# Fitting a minibinder to a GGDEF domain

How can a small protein cover a surface that is both oily and charged? Nonpolar side chains favor burial, while charged ones give up water at a cost unless a suitable partner takes its place. The site studied here, on a GGDEF domain-containing protein from Burkholderiales, has both kinds close together.

Target sequence: MALCERNNDELCALFIDLDGFKAVNDTLGHAAGDQLLREVSQRIAKACRTSDICSRLGGDEFAVALIHSSLEQSRVFATRLVELISQPYFLDGHRAEVSASIGVSHFPGTATDVDTLLRKADQAMYGAKAAGKRRVRTAI

Starting minibinder, 73 residues: PSFIEQIEREIFRRARVPKIKMSEEELREIIRDAVAEKGPEDPDEGAELAFMAVIYRAMRNYYRRRKRLGWRR

Co-folded model of the target and the binder:
Amino acid sequence: MALCERNNDELCALFIDLDGFKAVNDTLGHAAGDQLLREVSQRIAKACRTSDICSRLGGDEFAVALIHSSLEQSRVFATRLVELISQPYFLDGHRAEVSASIGVSHFPGTATDVDTLLRKADQAMYGAKAAGKRRVRTAI
Amino acid sequence: PSFIEQIEREIFRRARVPKIKMSEEELREIIRDAVAEKGPEDPDEGAELAFMAVIYRAMRNYYRRRKRLGWRR
């Protein structure tokens, strides 16, 4: 009953855009870029719980949905993702680095429908990029 | 009601489910596929799995629409 209902109404969406991915393709080639994307996917997936939803949307963009997660818990998780993604990669013997710009939105705090939840996370991600990248922004 | 119908009802009745702009036919397809793949033991587990699948689909659909239309935030 009450114990099982705690946080049932909360969901956060994270939109993730890699900073510096084009430069990896340009300097190390598309095969290295593809390997980088696989390794980023692995780092994100390893950080997620079984109940979390992780997707590579396309190109250098990813999304995560955190079920039963408060806005603050998700902001902390997103900050950890920036740190994990920023750790060095070794692609065919070459060192590479990327970072991430992440936007976070919260149901029911910032949205009451799925499309709005996703749009606001996307907008916050763009705000993170505009503010200097390698950071997390939460939607209002 | 059938097992699938119980799952569908549970999804629409749960307070934690935000509104979903998806046809009933698409939603039922997602529910059936999730149930077949994961084999949930009761309607509550089935509803959780189906909700995860719906959110996954919604994220991909949002991205595709944004790319197709060139829409910016």
């Amino acid at each position: 009953m009450a114990l099982c209902e705690r946080n049932n109404d909360e969901l956060c969406a994270l939109f993730i855009d890699l900073d510096g991915f084009k430069a990896v393709n340009d300097t190390l080639g598309h095969a290295a870029g593809d390997q980088l994307l696989r390794e980023v996917s692995q780092r994100i997936a390893k950080a997620c719980r079984t109940s979390d939803i992780c997707s590579r949307l396309g190109g250098d963009e990813f999304a995560v949905a955190l079920i039963h997660s408060s806005l603050e818990q998700s902001r902390v998780f997103a900050t950890r993702l920036v740190e994990l993604i920023s750790q060095p990669y070794f692609l065919d013997g070459h060192r590479a680095e990327v970072s991430a710009s992440i936007g976070v939105s919260h149901f029911p705090g910032t949205a009451t429908d799925v499309d709005t939840l996703l749009r606001k996370a996307d907008q916050a991600m763009y705000g993170a990029k505009a503010a200097g990248k390698r950071r997390v922004r939460t939607a209002i | 009601p059938s097992f699938i119908e119980q799952i569908e009802r549970e999804i629409f009745r749960r307070a934690r489910v935000p509104k979903i702009k998806m046809s009933e036919e698409e939603l039922r397809e997602i529910i059936r596929d999730a149930v077949a793949e994961k084999g949930p033991e009761d309607p509550d587990e089935g509803a959780e799995l189906a909700f995860m699948a719906v959110i996954y689909r919604a994220m991909r659909n949002y991205y595709r629409r944004r790319k197709r239309l060139g829409w910016r935030r």

Every structure and binding effect here is a computed estimate, still to be confirmed by experiment.

At the start, the binder's third helix lies across the target's strands and reaches its acidic E61 and D122. The end of the first helix and the following loop sit near target V114. Each trial makes two changes to the baseline, the best design so far, so their effects usually cannot be separated.

## 1. K19G/R73L

What happens when two basic loop residues of the binder become glycine and leucine?

Result: The modelled interaction gets weaker, and the baseline stays. K19 forms backbone hydrogen bonds with target T112 and V114, whereas G19 only grazes target D113. Glycine has the same backbone groups, so its flexibility may be what loosens the loop. Position 73 is marginal before and after.

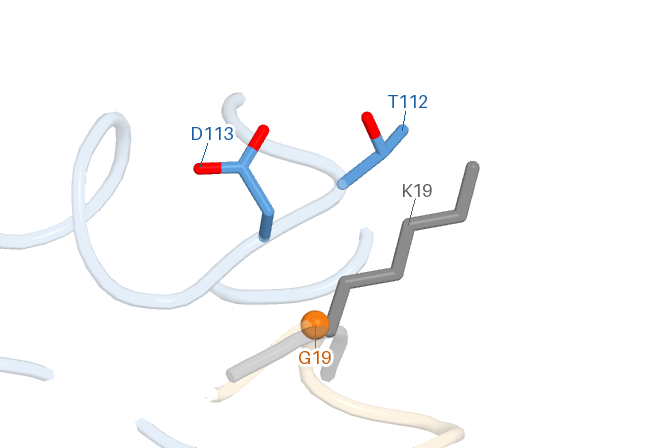
K19G near target T112 and D113, with the old side chain gray, the new one orange and target residues blue. These views use one predicted model apiece and draw its polar contacts as dashes; the text follows the consensus of the predictions, so the two can differ.

## 2. I20L/F51Y

Does it matter if a loop isoleucine becomes leucine and a third-helix ring gains a hydroxyl?

Result: Predicted binding is about the same, so neither change is kept. L20 meets target V114 more fully than I20 does. Y51 retains the phenylalanine's contact with target I67 but loses L11, so a small gain and loss may cancel.

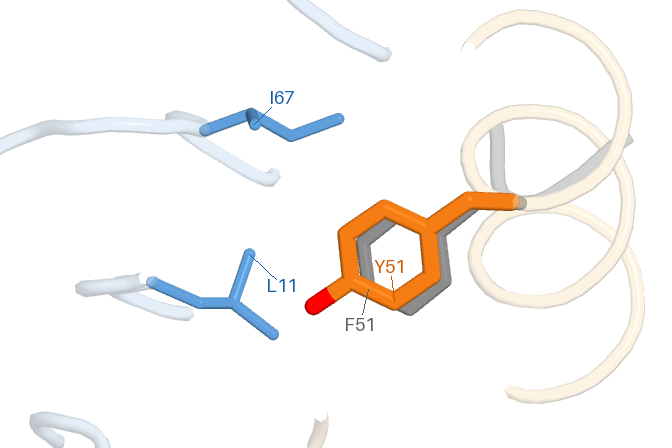
F51Y beside target L11 and I67.

## 3. E48G/Y56F

What follows from removing an acidic side chain and a hydroxyl from the third helix?

Result: This is a much poorer predicted binder, with no reliable placement on the target, and it is discarded. In the baseline, E48 hydrogen-bonds to target H68, and Y56 rests against target I53 and S55. Glycine cannot make that side-chain bond and tends to destabilize helices, but the lost hydroxyl could also matter.

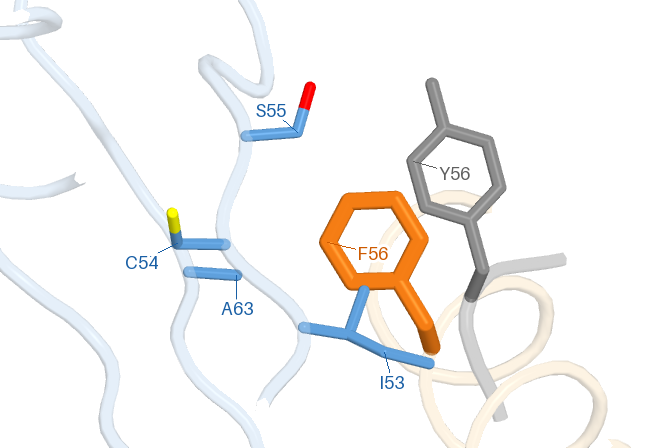
Y56F with target I53, C54, S55 and A63.

## 4. I20A/R66K

How does the binder fare with a shorter loop residue and lysine replacing a third-helix arginine?

Result: The modelled interaction gets far weaker, leaving the binder's position uncertain and the baseline in place. R66 forms salt bridges with target E61 and D122. Lysine keeps the charge but lacks arginine's broad guanidinium group, which may be needed to span both acids. Shrinking I20, at the edge of target V114, could contribute too.

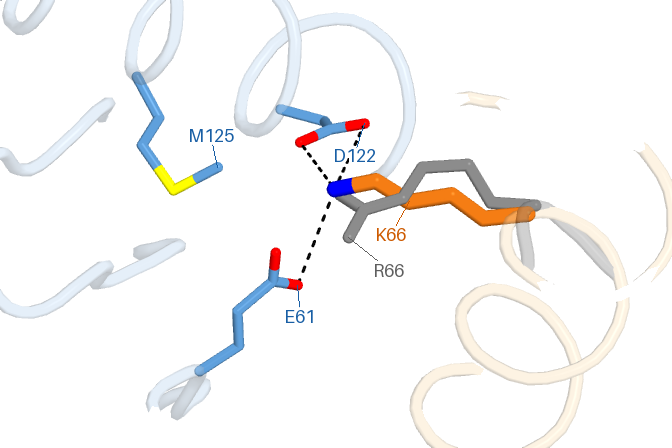
R66K with target E61, D122 and M125.

## 5. M52H/R65M

What if the third helix gains a polar ring at 52 and loses a charge at 65?

Result: The modelled interaction is essentially unchanged, and the baseline stands. M52 touches target S51, I53 and I67, while H52 keeps only I53. Position 65 gives up a faint contact with target D115. The binder's E48 also loses its bond to target H68, suggesting that this bond alone cannot explain trial 3.

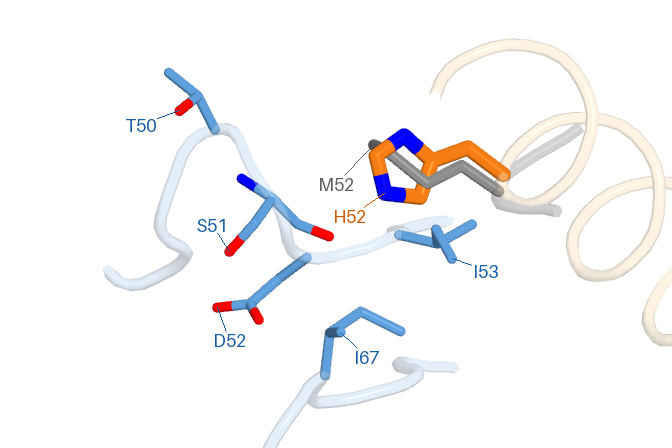
M52H among target S51, I53 and I67.

## 6. M52Q/R65E

And what about glutamine and glutamate at those same positions?

Result: Predicted binding again holds level, and the pair is not adopted. Q52, similar in length to methionine, stays against target S51 and I53. E65 finds no lasting partner. Both positions appear tolerant, even of a reversed charge at 65.

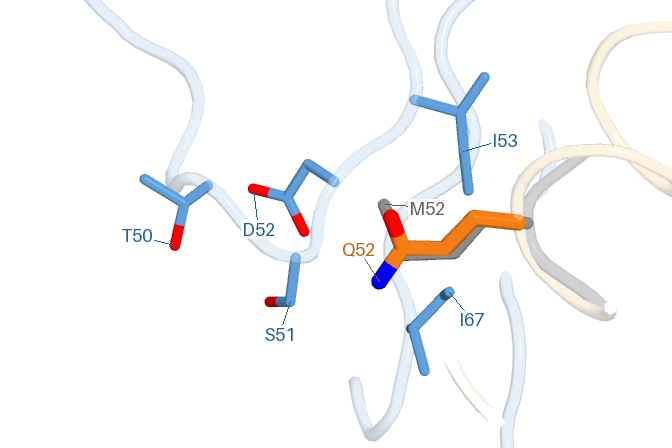
M52Q among target S51, I53 and I67.

## 7. R16E/A58L

What comes of reversing a charge in the first helix and enlarging an alanine in the third?

Result: The variant is neither a better nor a poorer predicted binder, so the baseline stays. E16 loses the arginine's contact with target D9, while L58 reaches target V114. Backbone bonding to V114 passes from the binder's K19 to P18, so contacts seem to be traded with little net effect.

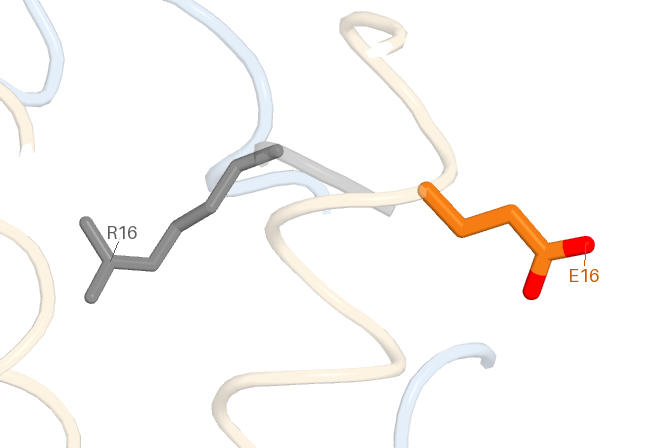
R16E, with the old binder laid onto the new pose and no target residue close enough to draw.

## 8. R16L/P18K

What happens with leucine and lysine at the end of the first helix?

Result: The modelled interaction gets stronger, and R16L/P18K becomes the baseline. L16 settles against target L11, F107, D113 and V114, taking over much of the surface P18 covered. K18 has no lasting contact, and the binder's K19 loses its backbone bonds. Leucine plausibly suits this largely nonpolar patch, though removing proline may also help by freeing the backbone.

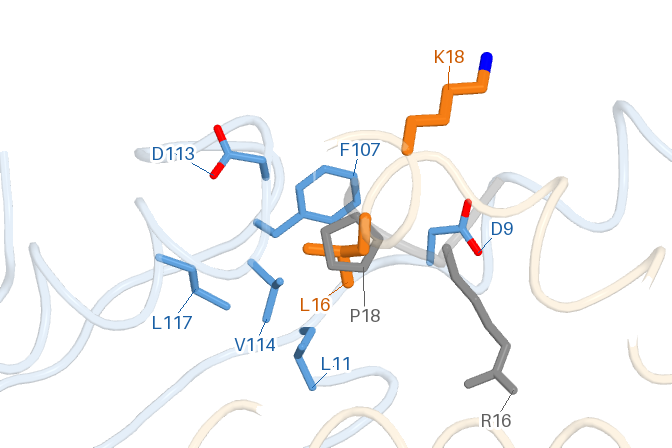
R16L/P18K near target L11, F107, D113 and V114, with the old binder laid onto the new pose.

## 9. A15H/A58L

How do larger side chains fare in place of two helical alanines?

Result: The design is a poorer predicted binder and is set aside. A15 sits against target F107, while the bulkier, more polar H15 only skims F107 and D9. L58 again reaches target V114, but the binder's M59 loses target L118. A58L appeared in neutral trial 7, which casts suspicion on histidine, although the baseline and partner change differed there.

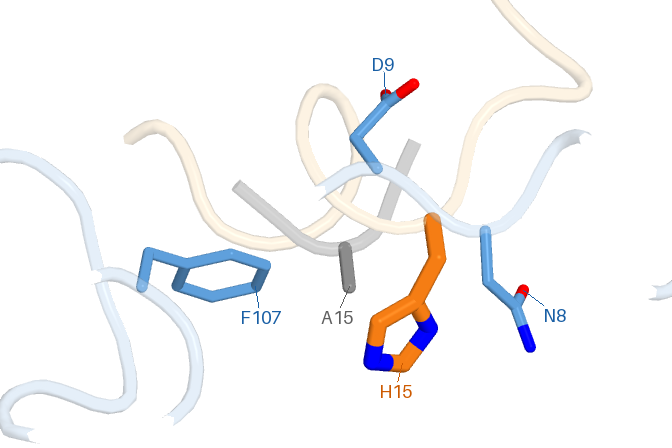
A15H near target N8, D9 and F107.

## 10. L16F/I20M

What if the first helix and its adjoining loop present different nonpolar shapes?

Result: The modelled interaction gets weaker, so L16 and I20 remain. F16 keeps target L11, F107 and V114 and exchanges D113 for L117. M20 still meets target V114, while the binder's I55 loses target L11. The rigid ring may crowd its neighbors, but such similar contacts offer no clear explanation.

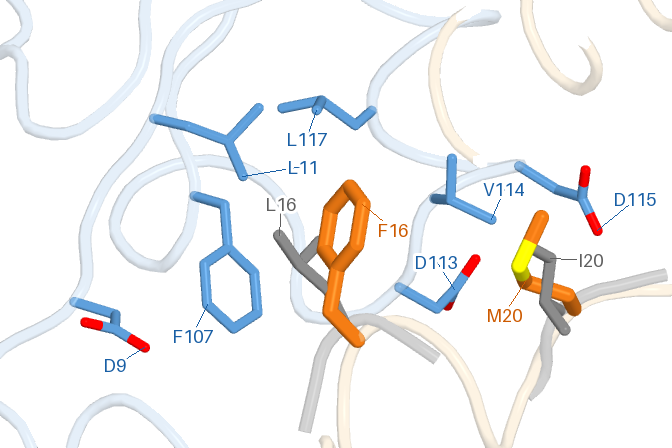
L16F/I20M near target L11, F107, V114 and L117.

## 11. K21L/A58S

What is the effect of making a loop residue nonpolar and a third-helix residue polar?

Result: This pair gives a far poorer predicted binder and is dropped. L21 preserves the lysine's contact and backbone hydrogen bond with target D115, and S58 stays at the fringe of target V114 and L118. Elsewhere, binder L16 loses target V114 and binder I55 loses target L11. Removing a positive charge beside an aspartate or placing a hydroxyl near nonpolar groups could be costly, but the contacts hardly explain so large a decline.

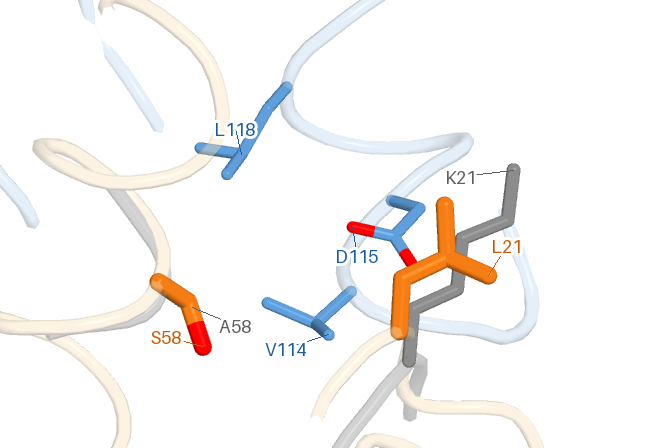
K21L/A58S near target V114, D115 and L118.

## 12. E48K/M59Y

How does the third helix respond to a reversed charge and an aromatic replacement for methionine?

Result: The modelled interaction gets much weaker, with no dependable bound arrangement, and the baseline holds. M59 fits among target I53, A63 and L118, where a rigid tyrosine with a polar tip may not fit. E48 only brushes target H68 in this baseline, but its charge reversal could still share the blame.

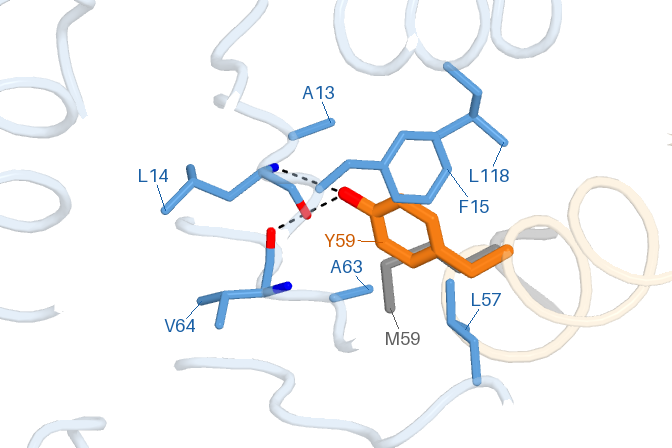
M59Y near target F15, L57, A63 and L118.

## 13. M22L/R60H

What do leucine in the loop and histidine in the third helix bring?

Result: The design is a better predicted binder, and both changes join the baseline. R60 hydrogen-bonds to the backbone of target R56, whereas H60 bonds to target S55 and leans against L57. A compact, mostly neutral ring may suit this spot near a target arginine. Position 22 has no lasting target contact either way, though it could act through the binder's fold.

The first helix also rearranges its contacts. Binder L16 leaves target L11, F107 and D113, V17 meets F107, and R13 and K18 engage target D9.

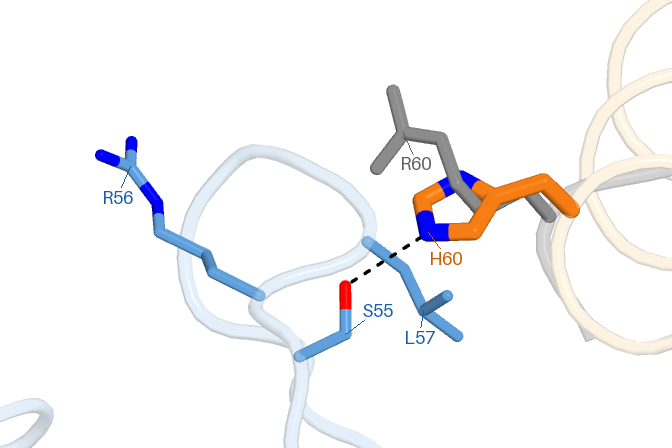
R60H with target S55, R56 and L57.

## 14. R13E/K18E

What happens when two positive residues in the first helix turn negative?

Result: The modelled interaction gets far weaker, and the changes are rejected. R13 and K18 both form salt bridges with target D9. K18 also lies along target L11, F107 and V114, bonding to the V114 backbone. E13 has no steady partner, and E18 only grazes target D113 and V114. Repulsion from the aspartates and the loss of lysine's long nonpolar stem are likely causes.

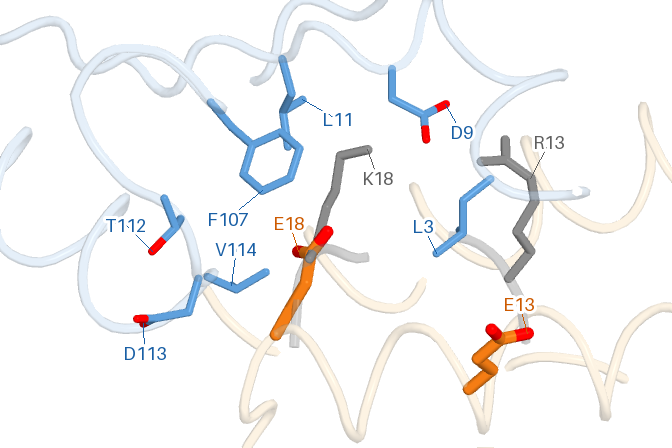
R13E/K18E near target D9, L11, F107, D113 and V114.

## 15. R14Y/Y63I

What if the first helix gains a tyrosine while the third gives one up?

Result: The variant is a much poorer predicted binder, cannot be placed with confidence, and is not kept. Y63 lies over target L57 and G58, where glycine leaves room for a flat ring. Shorter, branched isoleucine probably covers that surface badly. R14 only skirts target D9, I67 and H68, but its replacement cannot be cleared.

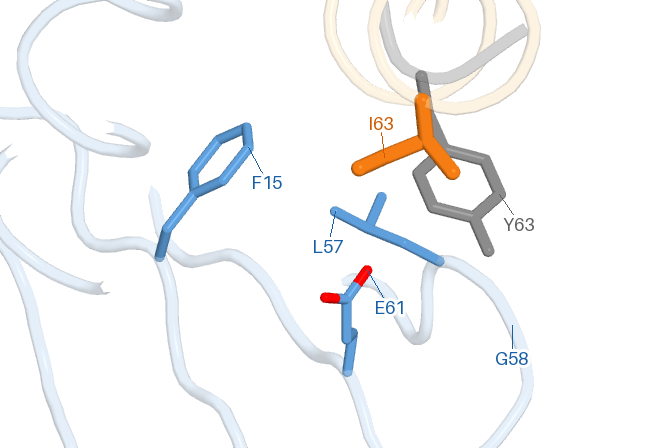
Y63I near target F15, L57, G58 and E61.

## 16. E48K/R72V

How does the reversed charge at 48 fare alongside valine in the binder's tail?

Result: The modelled interaction gets much weaker and the binder shifts, so the baseline remains. E48 hydrogen-bonds to target H68 in this baseline, while K48 merely brushes target L3. V72 cannot reproduce the arginine's salt bridge with target D122. Binder R13 and K18 also lose bonds to target D9, suggesting that the disturbance spreads across the interface.

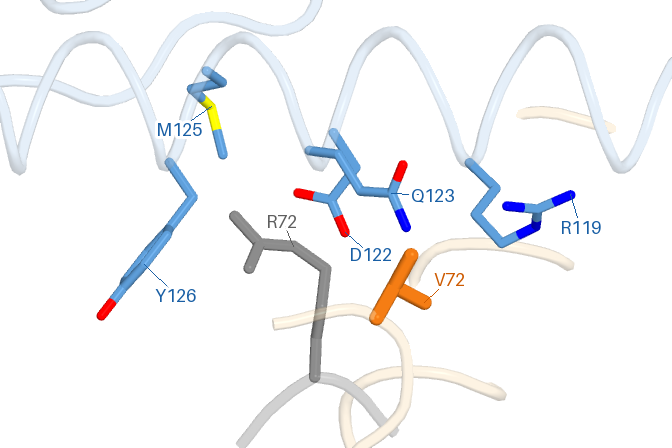
R72V near target R119, D122 and Y126.

## 17. I55G/W71E

What follows when a third-helix isoleucine becomes glycine and a tail tryptophan becomes glutamate?

Result: Here the design is a far poorer predicted binder, with no trustworthy docking position, and neither change is retained. I55 rests on target I53, and W71 lies against target R119. Glycine probably leaves a gap and loosens the helix. Glutamate might pair with arginine, but cannot supply tryptophan's broad surface.

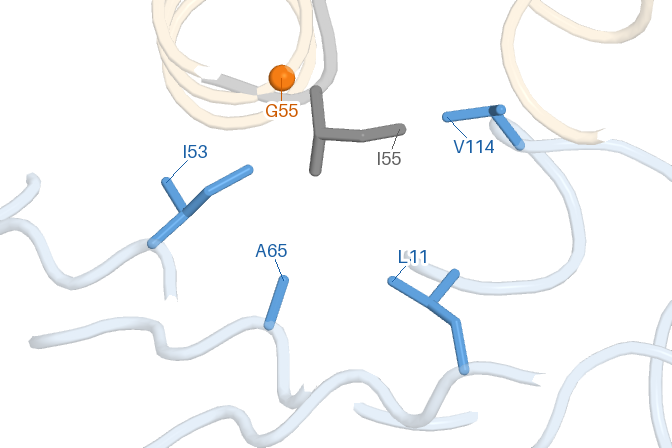
I55G among target L11, I53, A65 and V114.

## What this target wants

The best design comes from trial 13 and carries R16L/P18K/M22L/R60H. It is a far better predicted binder than the starting design, with a confidently modelled interface.

Final sequence: PSFIEQIEREIFRRALVKKIKLSEEELREIIRDAVAEKGPEDPDEGAELAFMAVIYRAMHNYYRRRKRLGWRR

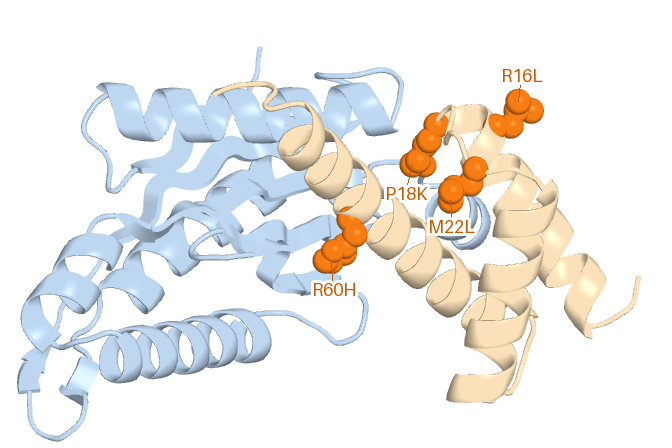
The final complex, with the target pale blue, the binder pale orange and side chains that differ from the start as orange spheres.

The predictions favor a third helix that presents closely fitting nonpolar and aromatic side chains. Binder I55, Y56 and M59 gather around target I53, and Y63 covers target L57 and G58, with H60 bonding to target S55 nearby. Binder Y62, never varied, touches target F15, L118 and R119 and hydrogen-bonds to D122.

Around this center, the favored design meets acids with positive charge: binder R13 and K18 at target D9, R66 at target E61 and D122, and R72 at D122. It also keeps glutamate at 48, since every pair replacing it fares much worse in the predictions. Binder positions 52 and 65 appear more forgiving.

The predictions discourage acids facing target D9, glycine at binder positions 19, 48 or 55, bulky rings at 15, 16 or 59, lysine at 66, and the K21L/A58S combination. Because the changes come in pairs, each of these preferences remains an inference.